# Nanobody swaps against a PAS domain protein

The target is a PAS domain-containing protein from Parvibaculaceae.

Target sequence: MLQKKQETLGYSSGPVDAPSHASNQALLEYWENGRSAGAPLMRADFDPLHLPKLLPGIFLTEPAGEDFRFRLVGSHVEDRMQRKLTGKTLSEVFGPELGRETAQIYRGVAGGCTPLTLRGHYVGDNLEHIDFEVLHLAIQFEDGQRGVIGGQFAFD

Starting nanobody, numbered sequentially: QVQLQESGGGLVQPGGSLRLSCAASGRTISDDAVSWFRQAPGKEREFVAVARWEGQPSFYADSVQGRFTVSRDDAKNTVYLQMNSLKPEDTAVYYCAILQFPLGFPPLAYWGQGTQVTVSA

This is the structural model for those sequences.
Amino acid sequence: MLQKKQETLGYSSGPVDAPSHASNQALLEYWENGRSAGAPLMRADFDPLHLPKLLPGIFLTEPAGEDFRFRLVGSHVEDRMQRKLTGKTLSEVFGPELGRETAQIYRGVAGGCTPLTLRGHYVGDNLEHIDFEVLHLAIQFEDGQRGVIGGQFAFD
Amino acid sequence: QVQLQESGGGLVQPGGSLRLSCAASGRTISDDAVSWFRQAPGKEREFVAVARWEGQPSFYADSVQGRFTVSRDDAKNTVYLQMNSLKPEDTAVYYCAILQFPLGFPPLAYWGQGTQVTVSA
Repeated sequence: MLQKKQETLGYSSGPVDAPSHASNQALLEYWENGRSAGAPLMRADFDPLHLPKLLPGIFLTEPAGEDFRFRLVGSHVEDRMQRKLTGKTLSEVFGPELGRETAQIYRGVAGGCTPLTLRGHYVGDNLEHIDFEVLHLAIQFEDGQRGVIGGQFAFD
Repeated sequence: QVQLQESGGGLVQPGGSLRLSCAASGRTISDDAVSWFRQAPGKEREFVAVARWEGQPSFYADSVQGRFTVSRDDAKNTVYLQMNSLKPEDTAVYYCAILQFPLGFPPLAYWGQGTQVTVSA
């Protein structure tokens, strides 16, 4: 009895100095204009209605102990993930190992005011080549805890 | 360890019906999209249908639209493919899969072993 498992279809990603996707550039500019020097944007100052064209690619997480929990997830993010994300932690979505690694990256972003931009490539099941970019930004809640707000967009 | 197991295949006459099951273990799939694919001898694997989580529409290949229906029973961690009005061209091995392409994270793919469906007079 053979069980066929298709693990990966050619995937790479890595950090870049700044976003080049127009939607992430707009998100970064919004974040910079709305924050105070030395602090990230406050969650209370984030208004998704000011970014309607970006909202489908936006995601927002809050801290959940050493993990993070998705609270706002744009429809394109869930569509690409092929999974409901809202209300789930990174560990629930990605499993214990990748979730822990992702949470460590998110804690690094949340602990400062330095954006993290990842750019990468993969080949989908229909052999389509997807170039993508994910921007990660710190966001601060009223209780002083920090999460991550980000933009996930594919290049046309 | 995530595993998908298809069942419910068999031999059926044209115009008949079958219901396939895709049972998952090692992962709660209530929030996952679960897709059905099929592969006929000498042909490439092709998309059949996708069952999405509660409140989201399902999608079907044109060749099965109106004849096949997906559903889910989250309490049993299982997705179904109801196949009606079967035709000889539906003869194939049917697979269920969880395929996730999150941008910024490695792709994830889990496939079942497949179940044979044969439609012949």

The structures and binding effects described here, however plausible, are computed rather than measured.

## 1. R27→L/P102→S

Problem: Is the R27→L/P102→S variant predicted to lose affinity for the target?

Solution: Yes, a great deal. In the starting binder, R27 in CDR1 lies near the target's like-charged R83, and P102 in CDR3 rests against target M81 and F94. The variant cannot be placed reliably. Losing proline's rigidity and nonpolar contact may outweigh any relief of repulsion, but the swaps cannot be judged separately.

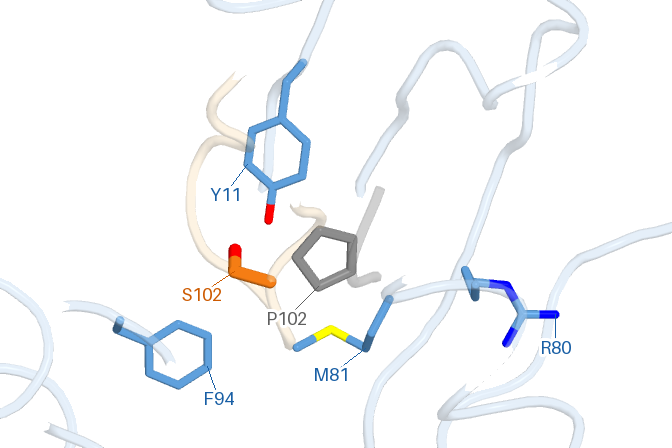
P102→S near target M81 and F94, with the old side chain gray, the new one orange and target residues blue. Only one of the repeated predictions is pictured each time, with dashes for its possible hydrogen bonds; the text follows the consensus of the predictions, so the two can differ.

## 2. D32→Y/Q100→E

Problem: Should we expect D32→Y/Q100→E to be a downgrade from the running best?

Solution: Yes, a large one. Binder D32 in CDR1 forms a salt bridge with target R83, which Q100 in CDR3 also touches. Tyrosine cannot keep that bridge, and glutamate adds a charge that may be costly to bury. Without a dependable model of the complex, both explanations are tentative.

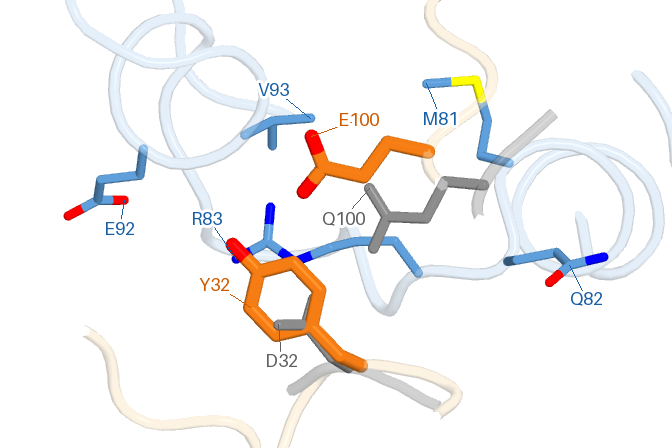
D32→Y/Q100→E near target M81, Q82 and R83.

## 3. L103→F/P107→L

Problem: Explain what L103→F/P107→L does to predicted binding.

Solution: It impairs binding. In the binder's CDR3, L103 touches target Q152, and P107 lies against target Y11 and Y122. Both replacements are bulkier, and one removes a proline that may shape the loop. The variant's placement is too uncertain to tell which matters.

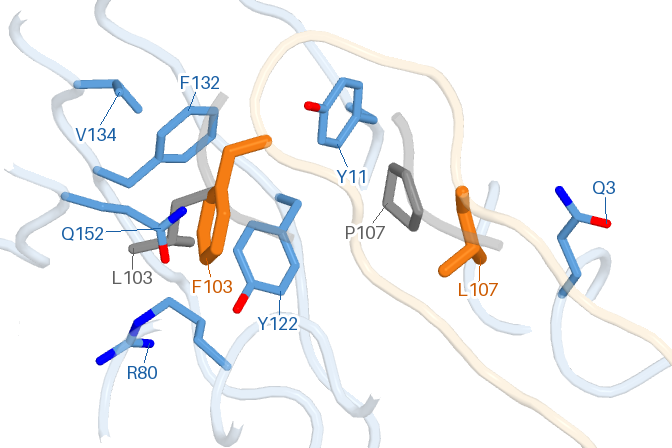
L103→F/P107→L near target Y11, Y122 and Q152.

## 4. G104→N/L108→I

Problem: If we swap in G104→N/L108→I, does the modelled binder hold on any differently?

Solution: Yes, it holds on better, and this becomes the running best. Binder position 104 keeps its backbone hydrogen bond to target Y11, while 108 makes no lasting contact before or after. Nearby, binder L103 gains a backbone hydrogen bond to Y11 and contact with target V134. CDR3 may sit better against these strands, though neither swap can be credited alone.

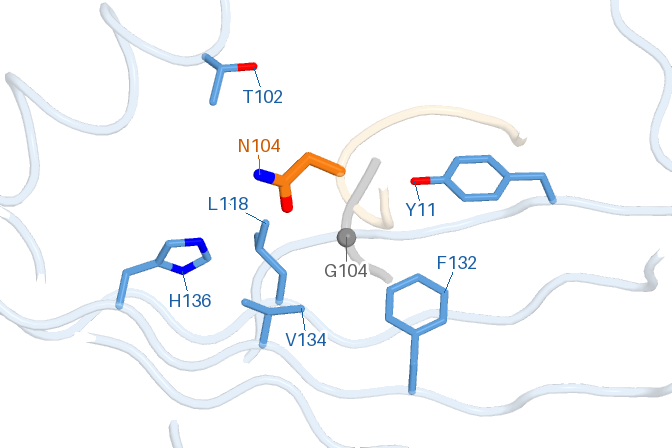
G104→N near target Y11, V134 and H136.

## 5. F101→Y

Problem: Does the F101→Y variant lose predicted affinity?

Solution: No, it gains affinity and is carried forward. The binder's CDR3 ring still lies against target R80 and Y122, and now reaches G124. Tyrosine also hydrogen-bonds to the side chain and backbone of target D125. Its hydroxyl probably helps by finding polar partners at the edge of an existing ring contact.

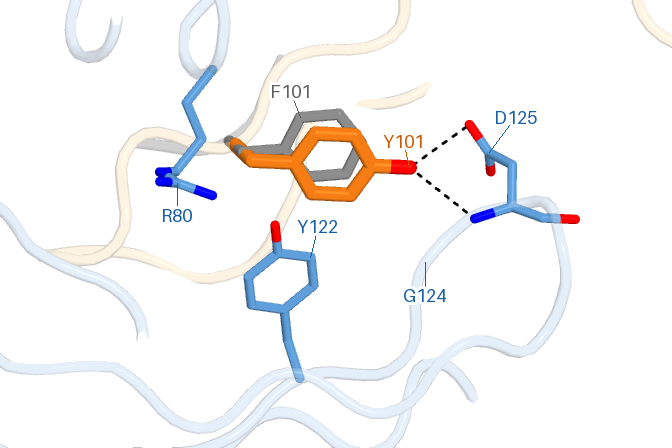
F101→Y beside target R80, Y122, G124 and D125.

## 6. Q56→R

Problem: Do the predictions make Q56→R a downgrade from the running best?

Solution: No, a large upgrade, and it is kept. Binder Q56 in CDR2 has no stable contact, whereas arginine touches target S75 and forms salt bridges with E78 and D79. Positive charge suits this acidic helix. However, contacts also change elsewhere, including new ones from binder F37 and Y101 to target D125, so the bridges may not explain the gain.

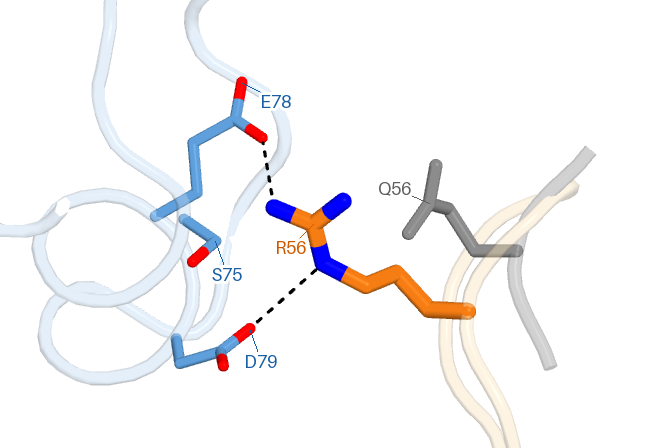
Q56→R beside target S75, E78 and D79.

## 7. P102→I

Problem: What does P102→I do to computed binding?

Solution: It impairs binding severely. Binder P102 touches target M81 and F94, but isoleucine keeps only F94. The binder shifts, parting its Y101 from target G124 and its F105 from F94. Proline's compact, constrained ring seems to matter more than hydrophobicity alone.

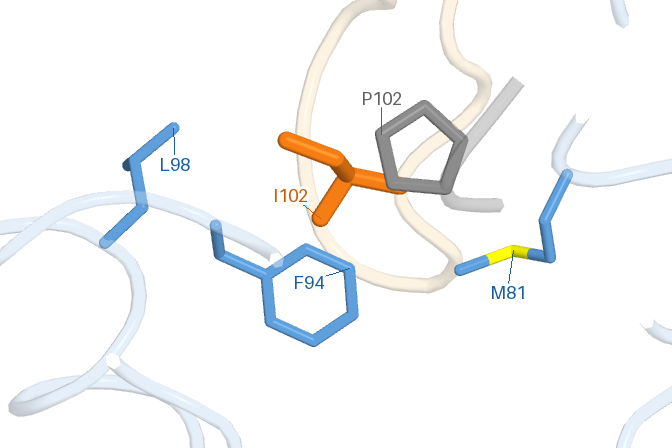
P102→I near target M81, F94 and L98.

## 8. D32→M/R52→Q

Problem: With D32→M/R52→Q, is the binder expected to hold on any differently?

Solution: Yes, it loses much of its hold. Binder M32 touches target R83 without the former salt bridge. In CDR2, R52 bridges to target D79, which glutamine only grazes. Binder D31 picks up a bridge to R83, but this apparently cannot offset losing two charge pairs.

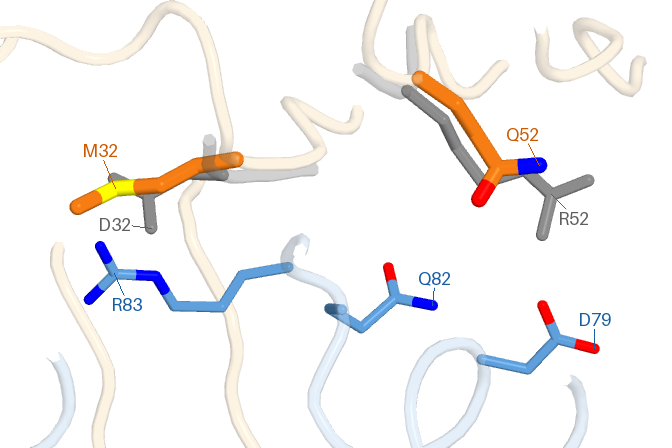
D32→M/R52→Q near target D79, Q82 and R83.

## 9. F105→R

Problem: Does the F105→R variant lose affinity in the prediction?

Solution: Yes, affinity is lost. This CDR3 position keeps its backbone hydrogen bond to target Y11 and its contact with F94, but trades target L98 for a salt bridge with E101. A long, charged side chain may fit poorly beside these nonpolar residues, even with an acidic partner available.

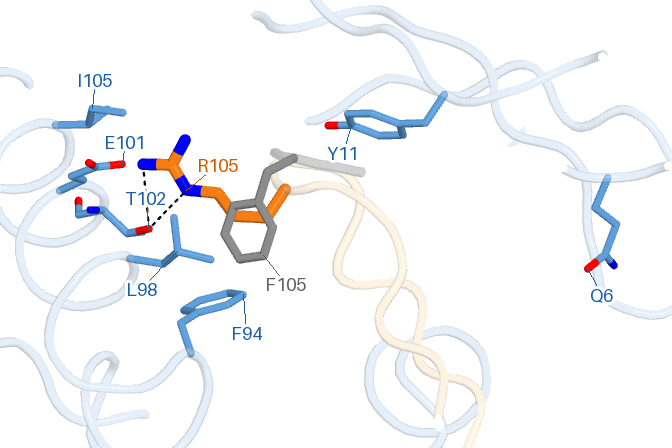
F105→R near target Y11, F94, L98 and E101.

## 10. Q100→F

Problem: Should Q100→F count as a predicted downgrade from the running best?

Solution: No, an upgrade, and the new running best. Binder Q100 touches target M81, Q82 and R83 and hydrogen-bonds to the Q82 backbone. Phenylalanine gives up Q82 but reaches target V93 and F94, while binder L99 gains a backbone hydrogen bond to Q82. Covering this hydrophobic patch with a ring probably accounts for the gain.

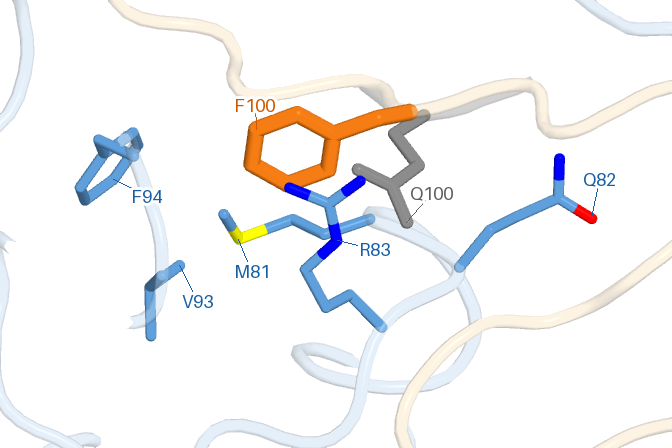
Q100→F among target M81, R83, V93 and F94.

## 11. D32→N/R52→Y

Problem: Explain the expected effect of D32→N/R52→Y on binding.

Solution: It impairs binding. Binder N32 only brushes target Q82 and R83. Binder Y52 touches target D79 and Q82 and hydrogen-bonds to the D79 backbone. These neutral contacts seem a poor substitute for the two salt bridges, although each bridge's share is unknown.

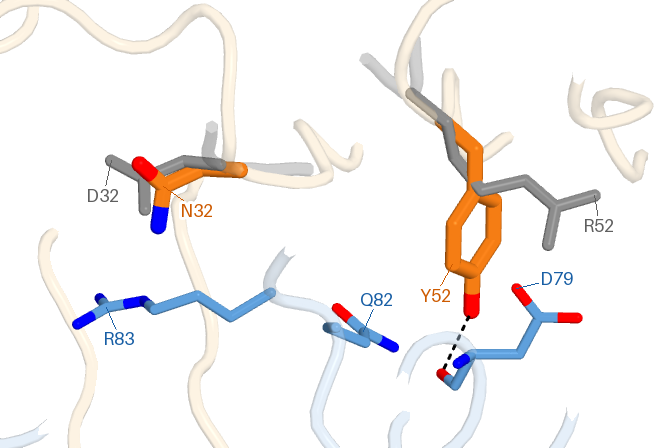
D32→N/R52→Y near target D79, Q82 and R83.

## 12. P102→I

Problem: If we swap in P102→I now that the binder carries F100, does its predicted hold change?

Solution: Yes, it loses hold badly. Proline and isoleucine both touch target F94, but neighbouring contacts suffer. Binder F100 loses target M81, Y101 no longer nestles against D125, and L103 loses R80. This again suggests that proline positions the surrounding loop.

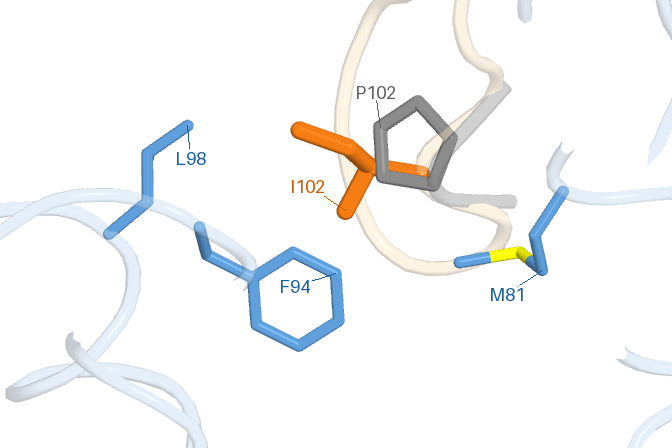
P102→I near target M81, F94 and L98.

## 13. Y101→S

Problem: Is the Y101→S variant computed to lose affinity?

Solution: Yes, sharply. Binder S101 keeps the backbone hydrogen bond that tyrosine now makes with target M81. Gone are the contacts with target Q82, Y122, G124 and D125, including both hydrogen bonds to D125. A hydroxyl evidently needs the ring's bulk and reach to be useful here.

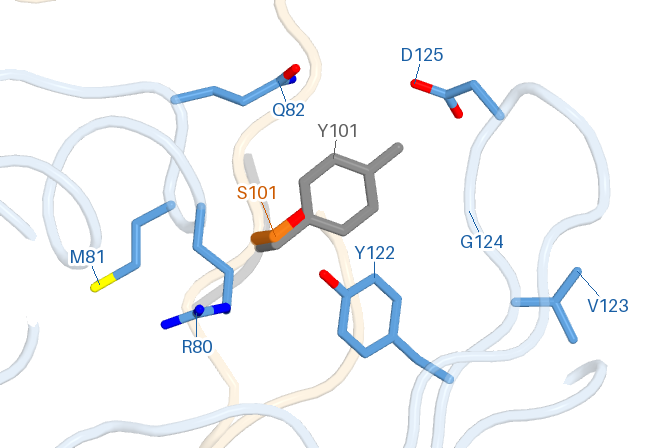
Y101→S near target M81, Y122, G124 and D125.

## 14. A33→D/P106→V

Problem: Is A33→D/P106→V expected to be a downgrade from the running best?

Solution: Yes, a large one. Binder A33 in CDR1 sits against target Q82, their backbones hydrogen-bonded, and P106 in CDR3 lies on target Y11. Aspartate may crowd the first site, or valine may loosen the loop. No trustworthy arrangement emerges to distinguish these possibilities.

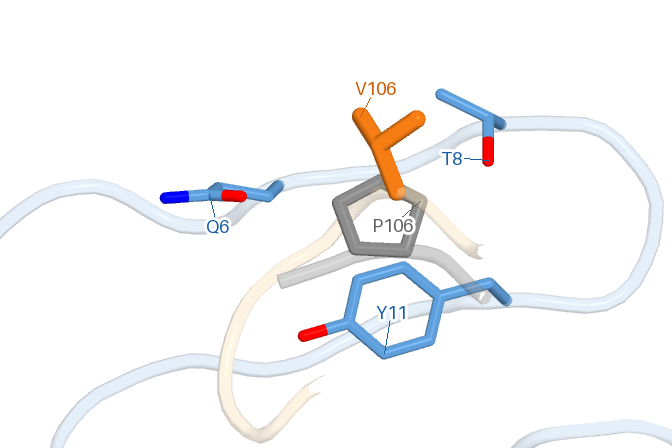
P106→V laid onto the earlier design's pose, near target Q6, T8 and Y11.

## 15. R56→I

Problem: What does R56→I do to modelled binding?

Solution: It leaves binding about unchanged, so the running best keeps arginine. Binder I56 makes no lasting contact, giving up target S75 and the bridges to E78 and D79. Those bridges thus appear dispensable in this design. The contacts do not explain why isoleucine matches arginine when glutamine earlier did so much worse.

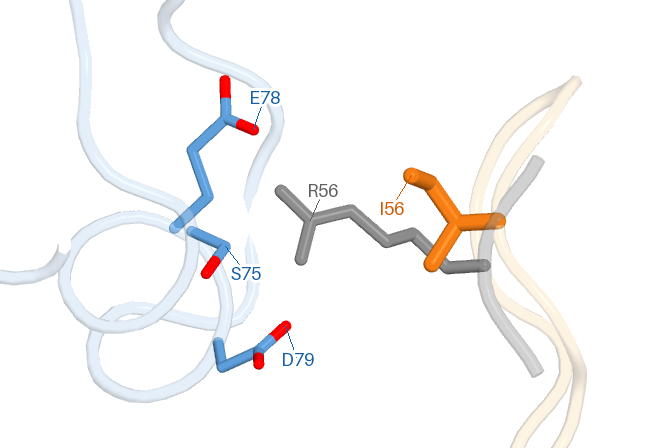
R56→I near target S75, E78 and D79.

## 16. F105→N

Problem: If we swap in F105→N, is the binder predicted to hold on any differently?

Solution: Not really, and phenylalanine stays. Binder N105 loses target F94 but keeps L98 and the backbone hydrogen bond to Y11. Binder N104 trades its bond to Y11 for one to target T102. The ring seems optional, so arginine's problem may be its charge, its length or the lost L98 contact.

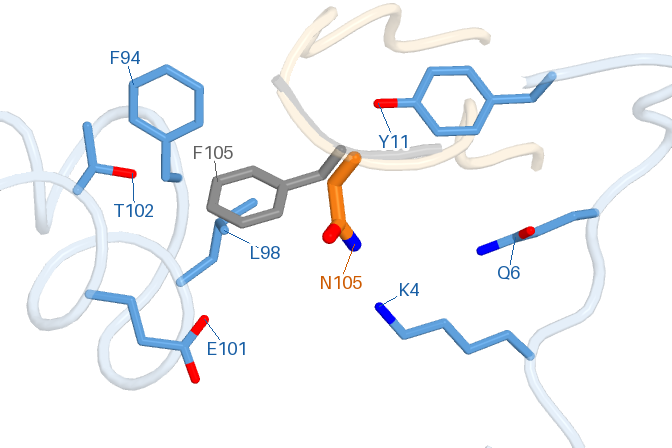
F105→N near target Y11, F94, L98 and T102.

## The best design

The overall best is variant 10, which carries Q56→R/Q100→F/F101→Y/G104→N/L108→I. It is predicted to bind far better than the start, with a confidently modelled interface.

Final sequence: QVQLQESGGGLVQPGGSLRLSCAASGRTISDDAVSWFRQAPGKEREFVAVARWEGRPSFYADSVQGRFTVSRDDAKNTVYLQMNSLKPEDTAVYYCAILFYPLNFPPIAYWGQGTQVTVSA

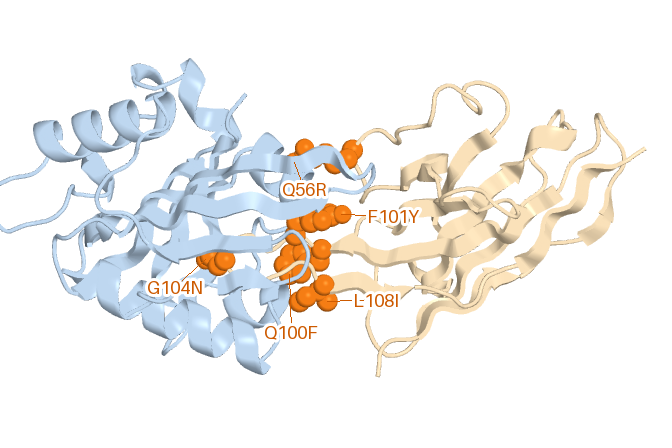
The whole final complex, with the target pale blue, the binder pale orange and side chains that differ from the start as orange spheres.

## What this target wants

The predictions favor an interface centred on CDR3: phenylalanine at binder 100 against target M81, V93 and F94, tyrosine at 101 reaching target Y122 and D125, and proline at 102. Binder 103 to 107 run along target Y11, partly through backbone hydrogen bonds. N104 and I108 are favored as a pair.

Outside CDR3, the predictions favor keeping binder D32 opposite target R83 and binder R52 opposite target D79, though neither was changed alone. There is more freedom at binder 56, where arginine or isoleucine serves, and at 105, where phenylalanine or asparagine does.

The predictions argue against serine at binder 101, isoleucine at 102, arginine at 105, and neutralizing 32 and 52 together. Every variant that replaces a CDR3 proline also fares worse, although 106 and 107 were changed only alongside other swaps.